# Swapping side chains in an antibody against a PilZ domain protein

The target is a PilZ domain-containing protein from Myxococcota: MQERRSATRIDKVFRVLISTEELGDQWYVARNISSTGMFVEMSEPLPLRTKVIVRFALPGEDAAICAMARVQNHYYLHYNEGDDLRGLTGVGVRFLRFVPEVGAPVPRHKLH

The starting antibody Fv, numbered sequentially along each chain: VH: QITLKESGPTLVKPTQTLTLTCTVSGFSLTDYDVHWIRQPPGKALEWLGVIEKNGKKTYNAAFMSRLTITKDNSKNQVVLTMNNMDPVDTATYYCARFDPVTPEGTYWGQGTLVTVSS VL: DIQMTQSPSSLSASVGDRVTITCKASQDIKILLAWYQQKPGKAPKLLIYDTKNRKTGVPDRFSGSGYGTDFTFTISSLQPEDIATYFCQQDFRYPFTFGQGTKLEIK

Predicted starting complex, target first:
């Protein structure tokens, strides 16, 4: 559940490729993941309800995972790094379904 | 075994057009992006551009007026064309496979030195 | 474009020494930074991706750290075969950009 207001753990930071109709492929970092979604750091958050394709590999695994997802929440989080208070902005995305990664972009009309 | 190999002329005169071919093996060009990078002698690497698995191209703005990247998926070939060569374009030219999701799968060709001189 | 500034440009160290090389990005690149080794006449060899992840087969004496704009590459105990030029690369945004390199020599 990405509804919490508390700081997100940094030890699950990994790269994620996010595809949208308007921007194409853009690189981001995810800060956490669950079976239902992930938190993605974004300085300019995508609009709520935007449908996206996310591609990533879990740490320690070879295989890319491809999912259709929707921007569910915007988050403005704070955490401590040593004595410094740090802030980050991002989105929670909710996985809608998992799709094959193989080679071809998912047509935009198949994003639900 | 994944390989990339650059081929083409090693000597080009100023103003001529350079054409280099990257022949790939062990993977399909429909599954992976291929990038071109060059390295002038004794200097930093310079990214030239990419042709993505779906055919989309992105070029470094510094070179885009004279740079073209194309591919033939069935021949396993990616082609770099650079017009109006100048002695400052003397460099080793590499093609490389960078995977945007799993960087573990990065592979470089051996490179080919292209000298531009009269 | 994202500028990558690397230091030092060269260094000389003894076998067994700890070696540290730094890389600074002109913009926040999060963790999307790689470290390469390049020997004369050879293509670059990827050692570390995403700041700290060693590529399979890379010895654990090679490590990396950092986040955002400041990154560090370390060889914990220098070996004779580590003579090479080392450079960082960001792959956060096109154009991909590279540090100018650090030439490492053994005393």
């Amino acid at each position: 559940m990405q509804e919490r207001r508390s700081a997100t753990r940094i030890d699950k930071v990994f790269r994620v490729l996010i595809s949208t109709e308007e921007l194409g492929d853009q690189w981001y970092v995810a800060r956490n993941i669950s079976s239902t979604g992930m938190f993605v750091e974004m300085s300019e958050p995508l609009p709520l309800r935007t449908k996206v394709i996310v591609r990533f590999a879990l740490p320690g695994e070879d295989a890319a995972i491809c999912a259709m997802a929707r921007v569910q929440n915007h988050y403005y989080l704070h955490y401590n790094e040593g004595d410094d208070l740090r802030g980050l902005t991002g989105v929670g995305v909710r996985f809608l379904r998992f799709v094959p990664e193989v080679g071809a972009p998912v047509p935009r009309h198949k994003l639900h | 075994q994944i390989t990339l190999k650059e081929s083409g002329p090693t000597l080009v005169k100023p103003t001529q057009t350079l054409t280099l071919t990257c022949t790939v093996s062990g993977f399909s060009l429909t599954d992976y992006d291929v990038h071109w990078i060059r390295q002038p002698p004794g200097k930093a690497l310079e990214w030239l551009g990419v042709i993505e698995k779906n055919g989309k191209k992105t070029y470094n703005a510094a070179f885009m007026s004279r740079l073209t990247i194309t591919k033939d998926n069935s021949k396993n070939q990616v082609v770099l064309t650079m017009n109006n060569m100048d002695p400052v374009d003397t460099a080793t030219y590499y093609c490389a496979r960078f995977d945007p999701v799993t960087p573990e799968g990065t592979y470089w060709g051996q490179g080919t030195l292209v000298t531009v001189s009269s | 474009d994202i500028q990558m500034t690397q230091s030092p440009s060269s260094l000389s160290a003894s076998v067994g020494d700890r070696v540290t090389i730094t890389c600074k990005a002109s913009q926040d690149i999060k963790i999307l930074l790689a470290w390469y080794q390049q020997k004369p006449g050879k293509a670059p060899k990827l050692l570390i991706y995403d700041t700290k992840n060693r590529k399979t087969g890379v010895p654990d004496r090679f490590s990396g750290s950092g986040y955002g704009t400041d990154f560090t590459f370390t060889i914990s105990s220098l070996q004779p075969e580590d003579i090479a030029t080392y450079f960082c690369q960001q792959d956060f945004r096109y154009p991909f950009t590279f540090g100018q390199g650090t030439k490492l020599e053994i005393k």

Every structure and outcome here is a computed prediction, and none has been measured experimentally.

## Trial 1: heavy P103Q

Is heavy P103Q likely to make the antibody stickier toward the target?

Prediction: No, likely about unchanged.

In CDR-H3, glutamine rests against target Arg15, as proline does. Elsewhere, gains and losses appear to cancel: light Tyr49 gains a hydrogen bond to the target Gly60 backbone, for example, while heavy Lys53 loses its salt bridge to target Glu101. The starting design remains the parent, the best so far and the base for new swaps.

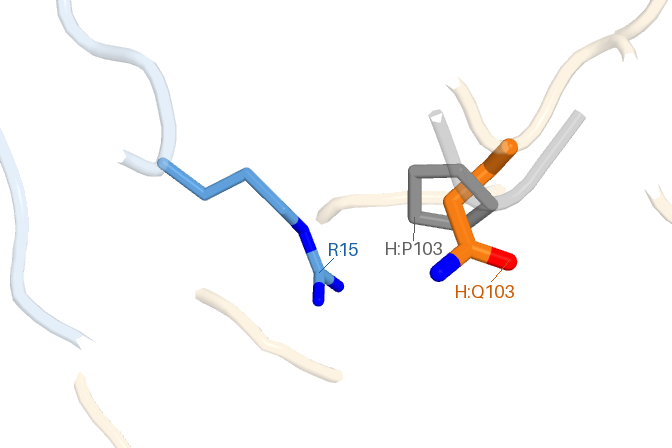
Heavy P103Q beside target Arg15, with the old side chain gray, the new one orange and the target blue. Dashes in these pictures mark polar contacts in a single prediction; the discussion ignores those that don't recur across predictions.

## Trial 2: light D91W

Does light D91W enhance binding?

Prediction: No, it reduces modelled binding, and the parent stays.

Light Asp91 in CDR-L3 forms a salt bridge with target Arg15. Tryptophan lies against that arginine but offers no negative charge, and the antibody shifts. Heavy Pro100 also loses its backbone hydrogen bond to target Trp27, so the large ring may disturb more than one pairing.

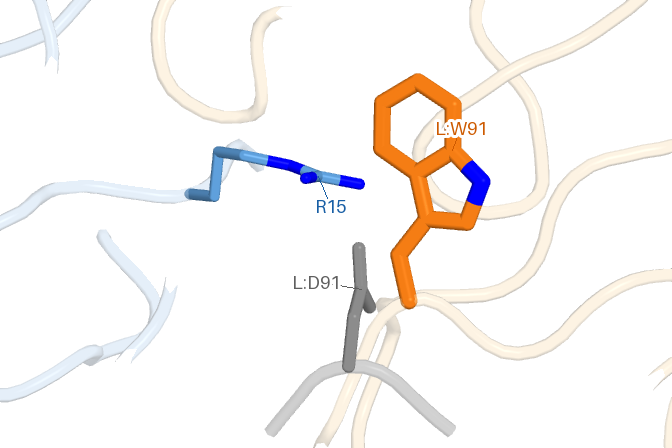
Light D91W beside target Arg15.

## Trial 3: light D50Y, D91L and F92Y

Where does a variant with light D50Y, D91L and F92Y stand relative to the parent?

Prediction: Far behind, and it is dropped.

Light Asp50 in CDR-L2 and light Asp91 both pair with target Arg15 in the parent, while light Phe92 touches target Trp27. The variant cannot be placed reliably on the target. Removing both negative charges is a plausible cause, though the swaps are not separated here.

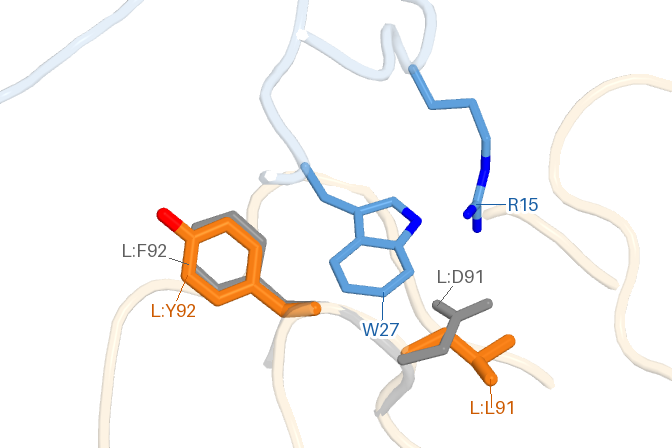
Light F92Y and D91L laid onto the parent's pose, with target Arg15 and Trp27.

## Trial 4: light D50N

Does light D50N make this a weaker binder?

Prediction: Yes, it is expected to be far weaker, so the parent stands.

Asparagine is nearly the same shape as aspartate but neutral, so it cannot keep the salt bridge to target Arg15. This small change alone leaves no dependable bound structure, suggesting that the charge on light Asp50 matters greatly.

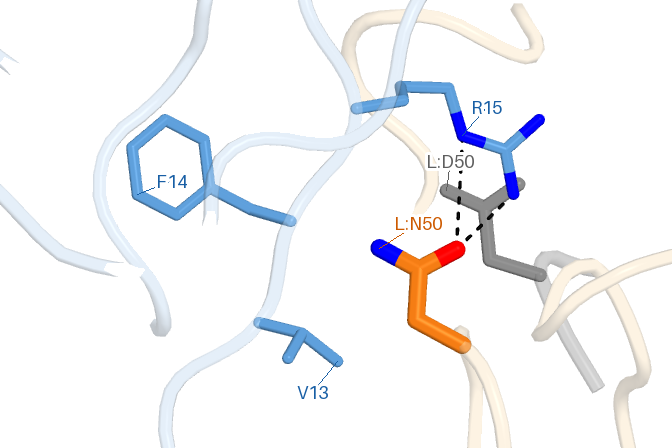
Light D50N with target Val13, Phe14 and Arg15.

## Trial 5: heavy V101I, light K30L and F92Y

Is the interaction likely to be reinforced by heavy V101I with light K30L and F92Y?

Prediction: No, likely severely undermined, and the set is discarded.

In the parent, heavy Val101 nestles against target Leu17, Arg55 and Phe56. Light Lys30 in CDR-L1 touches target Val29 and forms a salt bridge with target Glu41, while light Phe92 meets target Trp27. Leucine cannot make that bridge, but with the variant's placement uncertain, no single swap can be blamed.

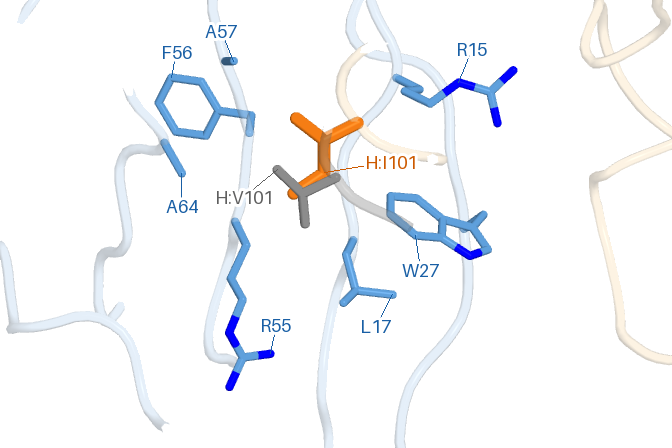
Heavy V101I among target residues including Leu17, Arg55 and Phe56.

## Trial 6: heavy P103E, light L32S and F92I

Suppose heavy P103E, light L32S and light F92I are present. Is this a poorer binder?

Prediction: Yes, it is computed to be much poorer, and the parent stays.

The original residues surround target Arg15 and Trp27: heavy Pro103 touches the first, light Phe92 the second, and light Leu32 both. No trustworthy pose emerges for the variant. Shrinking the light chain residues may remove support that a new acid near the arginine cannot replace.

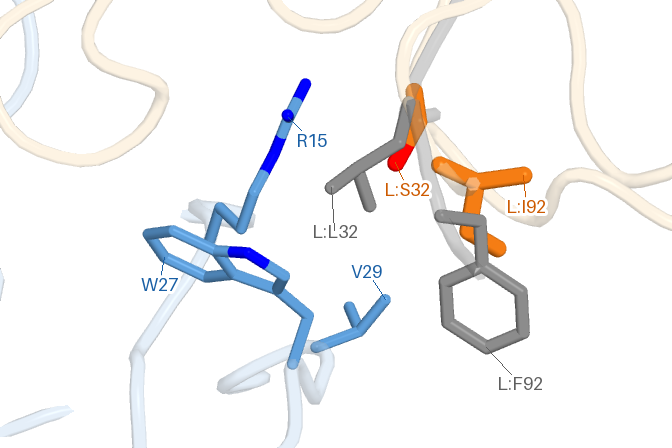
Light L32S and F92I with target Arg15, Trp27 and Val29.

## Trial 7: heavy T30Y, light L32Q and D91L

Are heavy T30Y, light L32Q and light D91L likely to make the antibody stickier?

Prediction: No, likely much the same, so none is kept.

Heavy position 30 in CDR-H1 makes no lasting contact either way. Light Gln32 preserves leucine's contacts with target Arg15 and Trp27, but light Leu91 gives up the salt bridge and only grazes the arginine.

The antibody shifts, and heavy Val101 gains a hydrogen bond between its backbone and that of target Ala57. Heavy Glu52 and Lys53 also leave like charges on the target, although the lysine loses its salt bridge too. The gains may offset the missing aspartate.

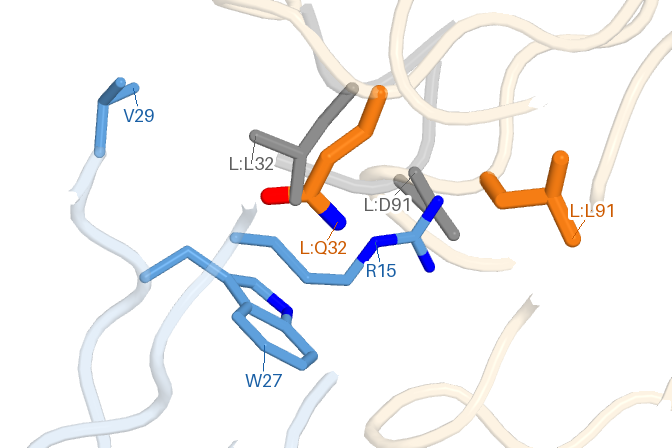
Light L32Q and D91L with target Arg15, Trp27 and Val29.

## Trial 8: heavy D31P

Does heavy D31P enhance binding?

Prediction: Yes, it greatly enhances modelled binding, and this variant becomes the parent.

Heavy Asp31 in CDR-H1 hardly reaches target Val102, whereas proline settles against it. Light Asp50 also gains close contact with target Arg15. A nonpolar ring should suit valine better than a charge does, and proline may stiffen the loop, though these modest contacts do not fully explain so large a gain.

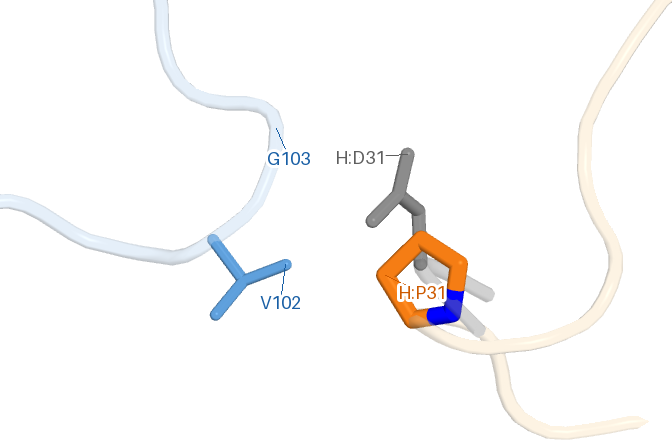
Heavy D31P with target Val102 and Gly103.

## Trial 9: light L32S

Where does light L32S stand relative to the new parent?

Prediction: Behind it, so leucine stays.

In CDR-L1, serine still touches target Arg15 and adds a hydrogen bond to it, but loses leucine's contact with target Trp27. The pose moves, parting heavy Pro31 from target Val102. The hydrogen bond apparently does not repay the lost nonpolar contact.

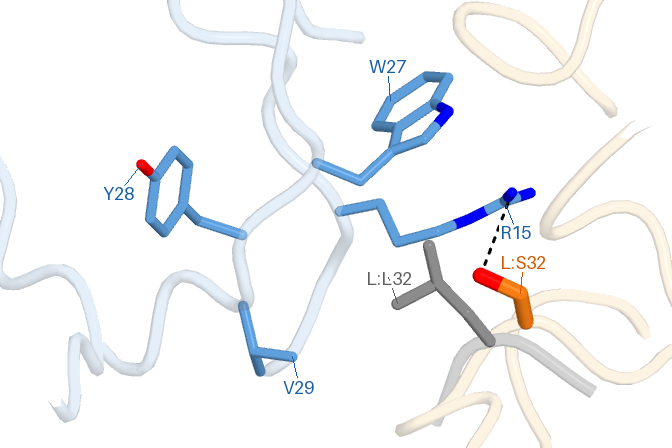
Light L32S with target Arg15, Trp27, Tyr28 and Val29.

## Trial 10: light F92D

Does light F92D make this a weaker binder?

Prediction: Yes, it is expected to be weaker and is dropped.

Light Phe92 in CDR-L3 lays its ring against target Trp27, while aspartate only brushes target Trp27 and Lys110. As the antibody moves, heavy Thr102 reaches target Ala57, Asp62 and Ala64, but this seems too little to replace the aromatic contact.

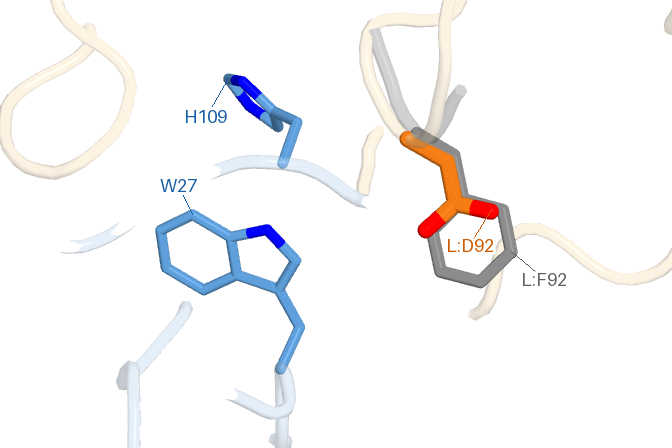
Light F92D with target Trp27 and His109, the parent laid onto the new pose.

## Trial 11: light D91W

With heavy Pro31 in place, is light D91W likely to reinforce the interaction?

Prediction: No, it likely undermines it, and aspartate stays.

As in trial 2, the salt bridge to target Arg15 becomes a simple contact and the pose changes. Heavy Pro31 also loses target Val102. Since leucine is tolerated in trial 7's combination, tryptophan's bulk may matter alongside the lost charge.

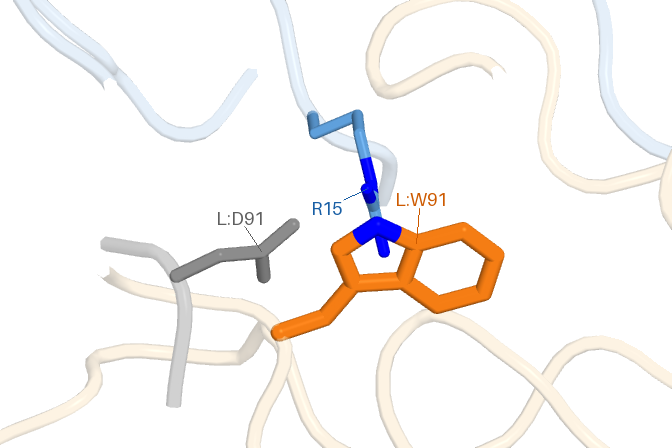
Light D91W next to target Arg15.

## Trial 12: heavy V101W

Suppose heavy V101W is present. Is this a poorer binder?

Prediction: Yes, it is computed to be poorer, and the parent stands.

Tryptophan keeps valine's contacts with target Leu17, Arg55 and Phe56 and adds target Trp27 and Ala64. However, the antibody repositions and heavy Pro31 leaves target Val102. The ring may be too large to fit comfortably, even though it touches more of the target.

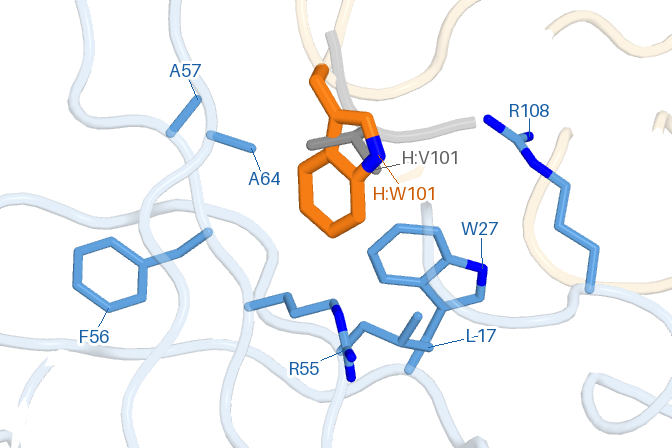
Heavy V101W with target residues including Leu17, Trp27, Arg55 and Phe56, the parent laid onto the new pose.

## Trial 13: heavy P100M, V101M and P103Q

Are heavy P100M, V101M and P103Q likely to make the antibody stickier?

Prediction: No, likely less sticky, so none is kept.

Heavy Met100 retains the backbone hydrogen bond to target Arg15 and still touches target Trp27, but loses proline's hydrogen bond to the latter and its contact with target Leu17. Heavy Met101 trades target Phe56 for Trp27, and heavy Gln103 stays against target Arg15. The pose shifts, costing the heavy Pro31 contact. Flexible replacements may loosen CDR-H3, but their separate effects are unclear.

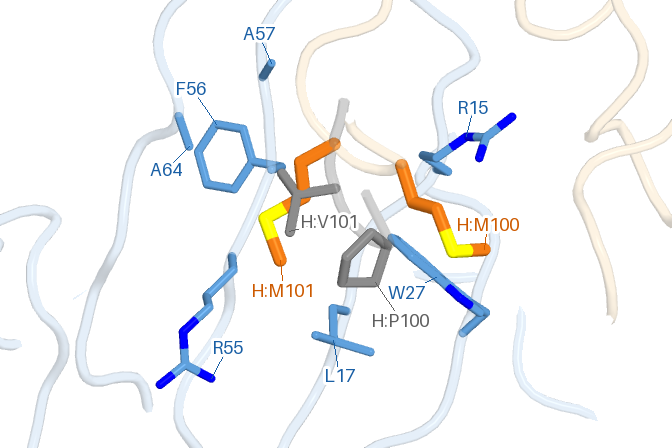
Heavy V101M and P100M with target residues including Arg15, Leu17, Trp27 and Phe56.

## Trial 14: heavy P100R, V101I and G105S

Do heavy P100R, V101I and G105S enhance binding?

Prediction: Yes, they enhance modelled binding and join heavy D31P in a new parent.

Heavy Arg100 keeps and loses the same contacts as methionine in trial 13. Heavy Ile101 adds target Trp27 while holding target Leu17, Arg55 and Phe56. Heavy Ser105 skims target Asp62, where glycine has no stable contact.

In the shifted pose, heavy Thr102 meets target Ala57, Asp62 and Ala64, heavy Glu52 and Lys53 leave like charges, and heavy Pro31 loses target Val102. Losing variants show similar changes, so the shift alone cannot explain the gain. Isoleucine's fit may help, but the credit belongs to the whole set.

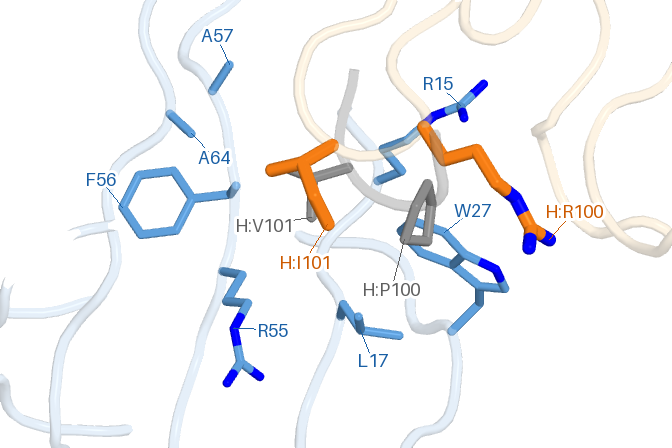
Heavy V101I and P100R with target residues including Arg15, Leu17, Trp27 and Phe56.

## Trial 15: light F92Y

Where does light F92Y stand relative to this parent?

Prediction: About level, so phenylalanine stays.

Tyrosine sits against target Trp27 as phenylalanine does, and its hydroxyl brings no evident benefit. With heavy V101I also part of an improved design, suspicion for trial 5 falls on light K30L, although that trial has a different parent.

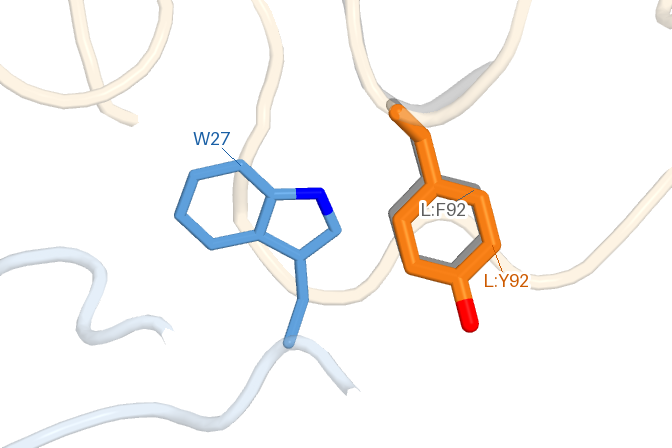
Light F92Y beside target Trp27.

## Trial 16: light L32P

Is the interaction likely to be reinforced by light L32P?

Prediction: No, likely severely undermined, and leucine stays.

Proline keeps leucine's contact with target Arg15 but misses target Trp27, and light Lys30 and Phe92 lose that tryptophan too. Proline may distort CDR-L1, at a cost that a new hydrogen bond from light Thr56 to the target Gly60 backbone does not cover.

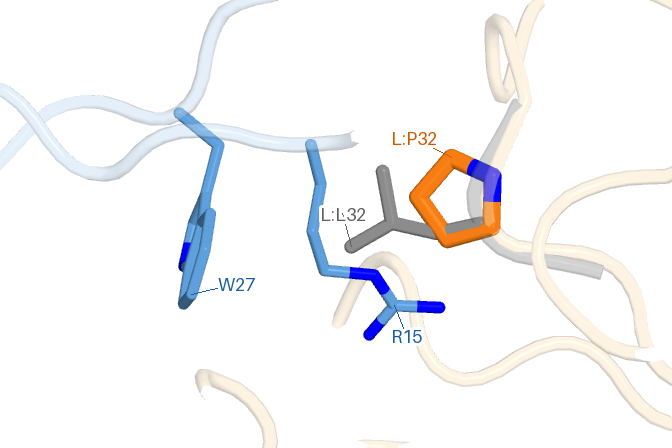
Light L32P with target Arg15 and Trp27.

## What this target wants from a binder

The best design comes from trial 14, carries heavy D31P, P100R, V101I and G105S, and is predicted to bind far better than the start.

Its sequence: VH: QITLKESGPTLVKPTQTLTLTCTVSGFSLTPYDVHWIRQPPGKALEWLGVIEKNGKKTYNAAFMSRLTITKDNSKNQVVLTMNNMDPVDTATYYCARFDRITPESTYWGQGTLVTVSS VL: DIQMTQSPSSLSASVGDRVTITCKASQDIKILLAWYQQKPGKAPKLLIYDTKNRKTGVPDRFSGSGYGTDFTFTISSLQPEDIATYFCQQDFRYPFTFGQGTKLEIK

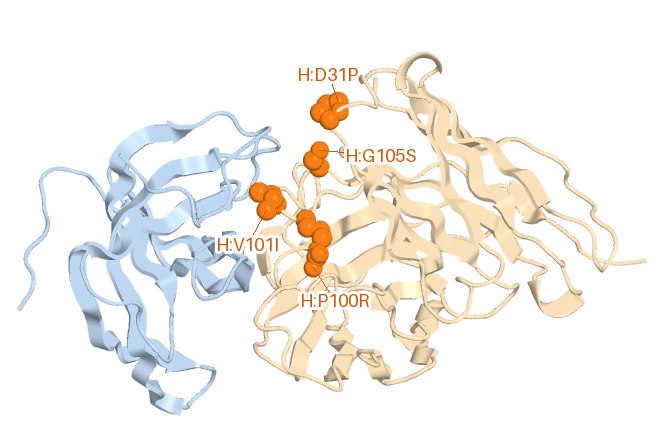
The final complex, with the target pale blue, the antibody pale orange and side chains that differ from the start as orange spheres.

The predictions favor an interface built around target Arg15 and Trp27. The arginine pairs with aspartates at light 50 and 91. The first appears essential, while the second tolerates leucine in one combination but not tryptophan. Target Trp27 favors an aromatic ring at light 92 and a side chain long enough to reach it at light 32, such as leucine. Light Lys30 also touches it and is prudent to keep.

On the heavy chain, the predictions favor a medium, branched, nonpolar residue at 101 against target Leu17, Arg55 and Phe56, ideally isoleucine alongside heavy Arg100 and Ser105. Heavy Thr102 and Glu104 then lie along the target loop from Ala57 to Ala64. Proline at heavy 31 gives the largest step forward, although its direct contact does not persist.

The predictions argue against neutralizing light Asp50, putting serine or proline at light 32, placing aspartate at light 92, or adding tryptophan's bulk at light 91 or heavy 101.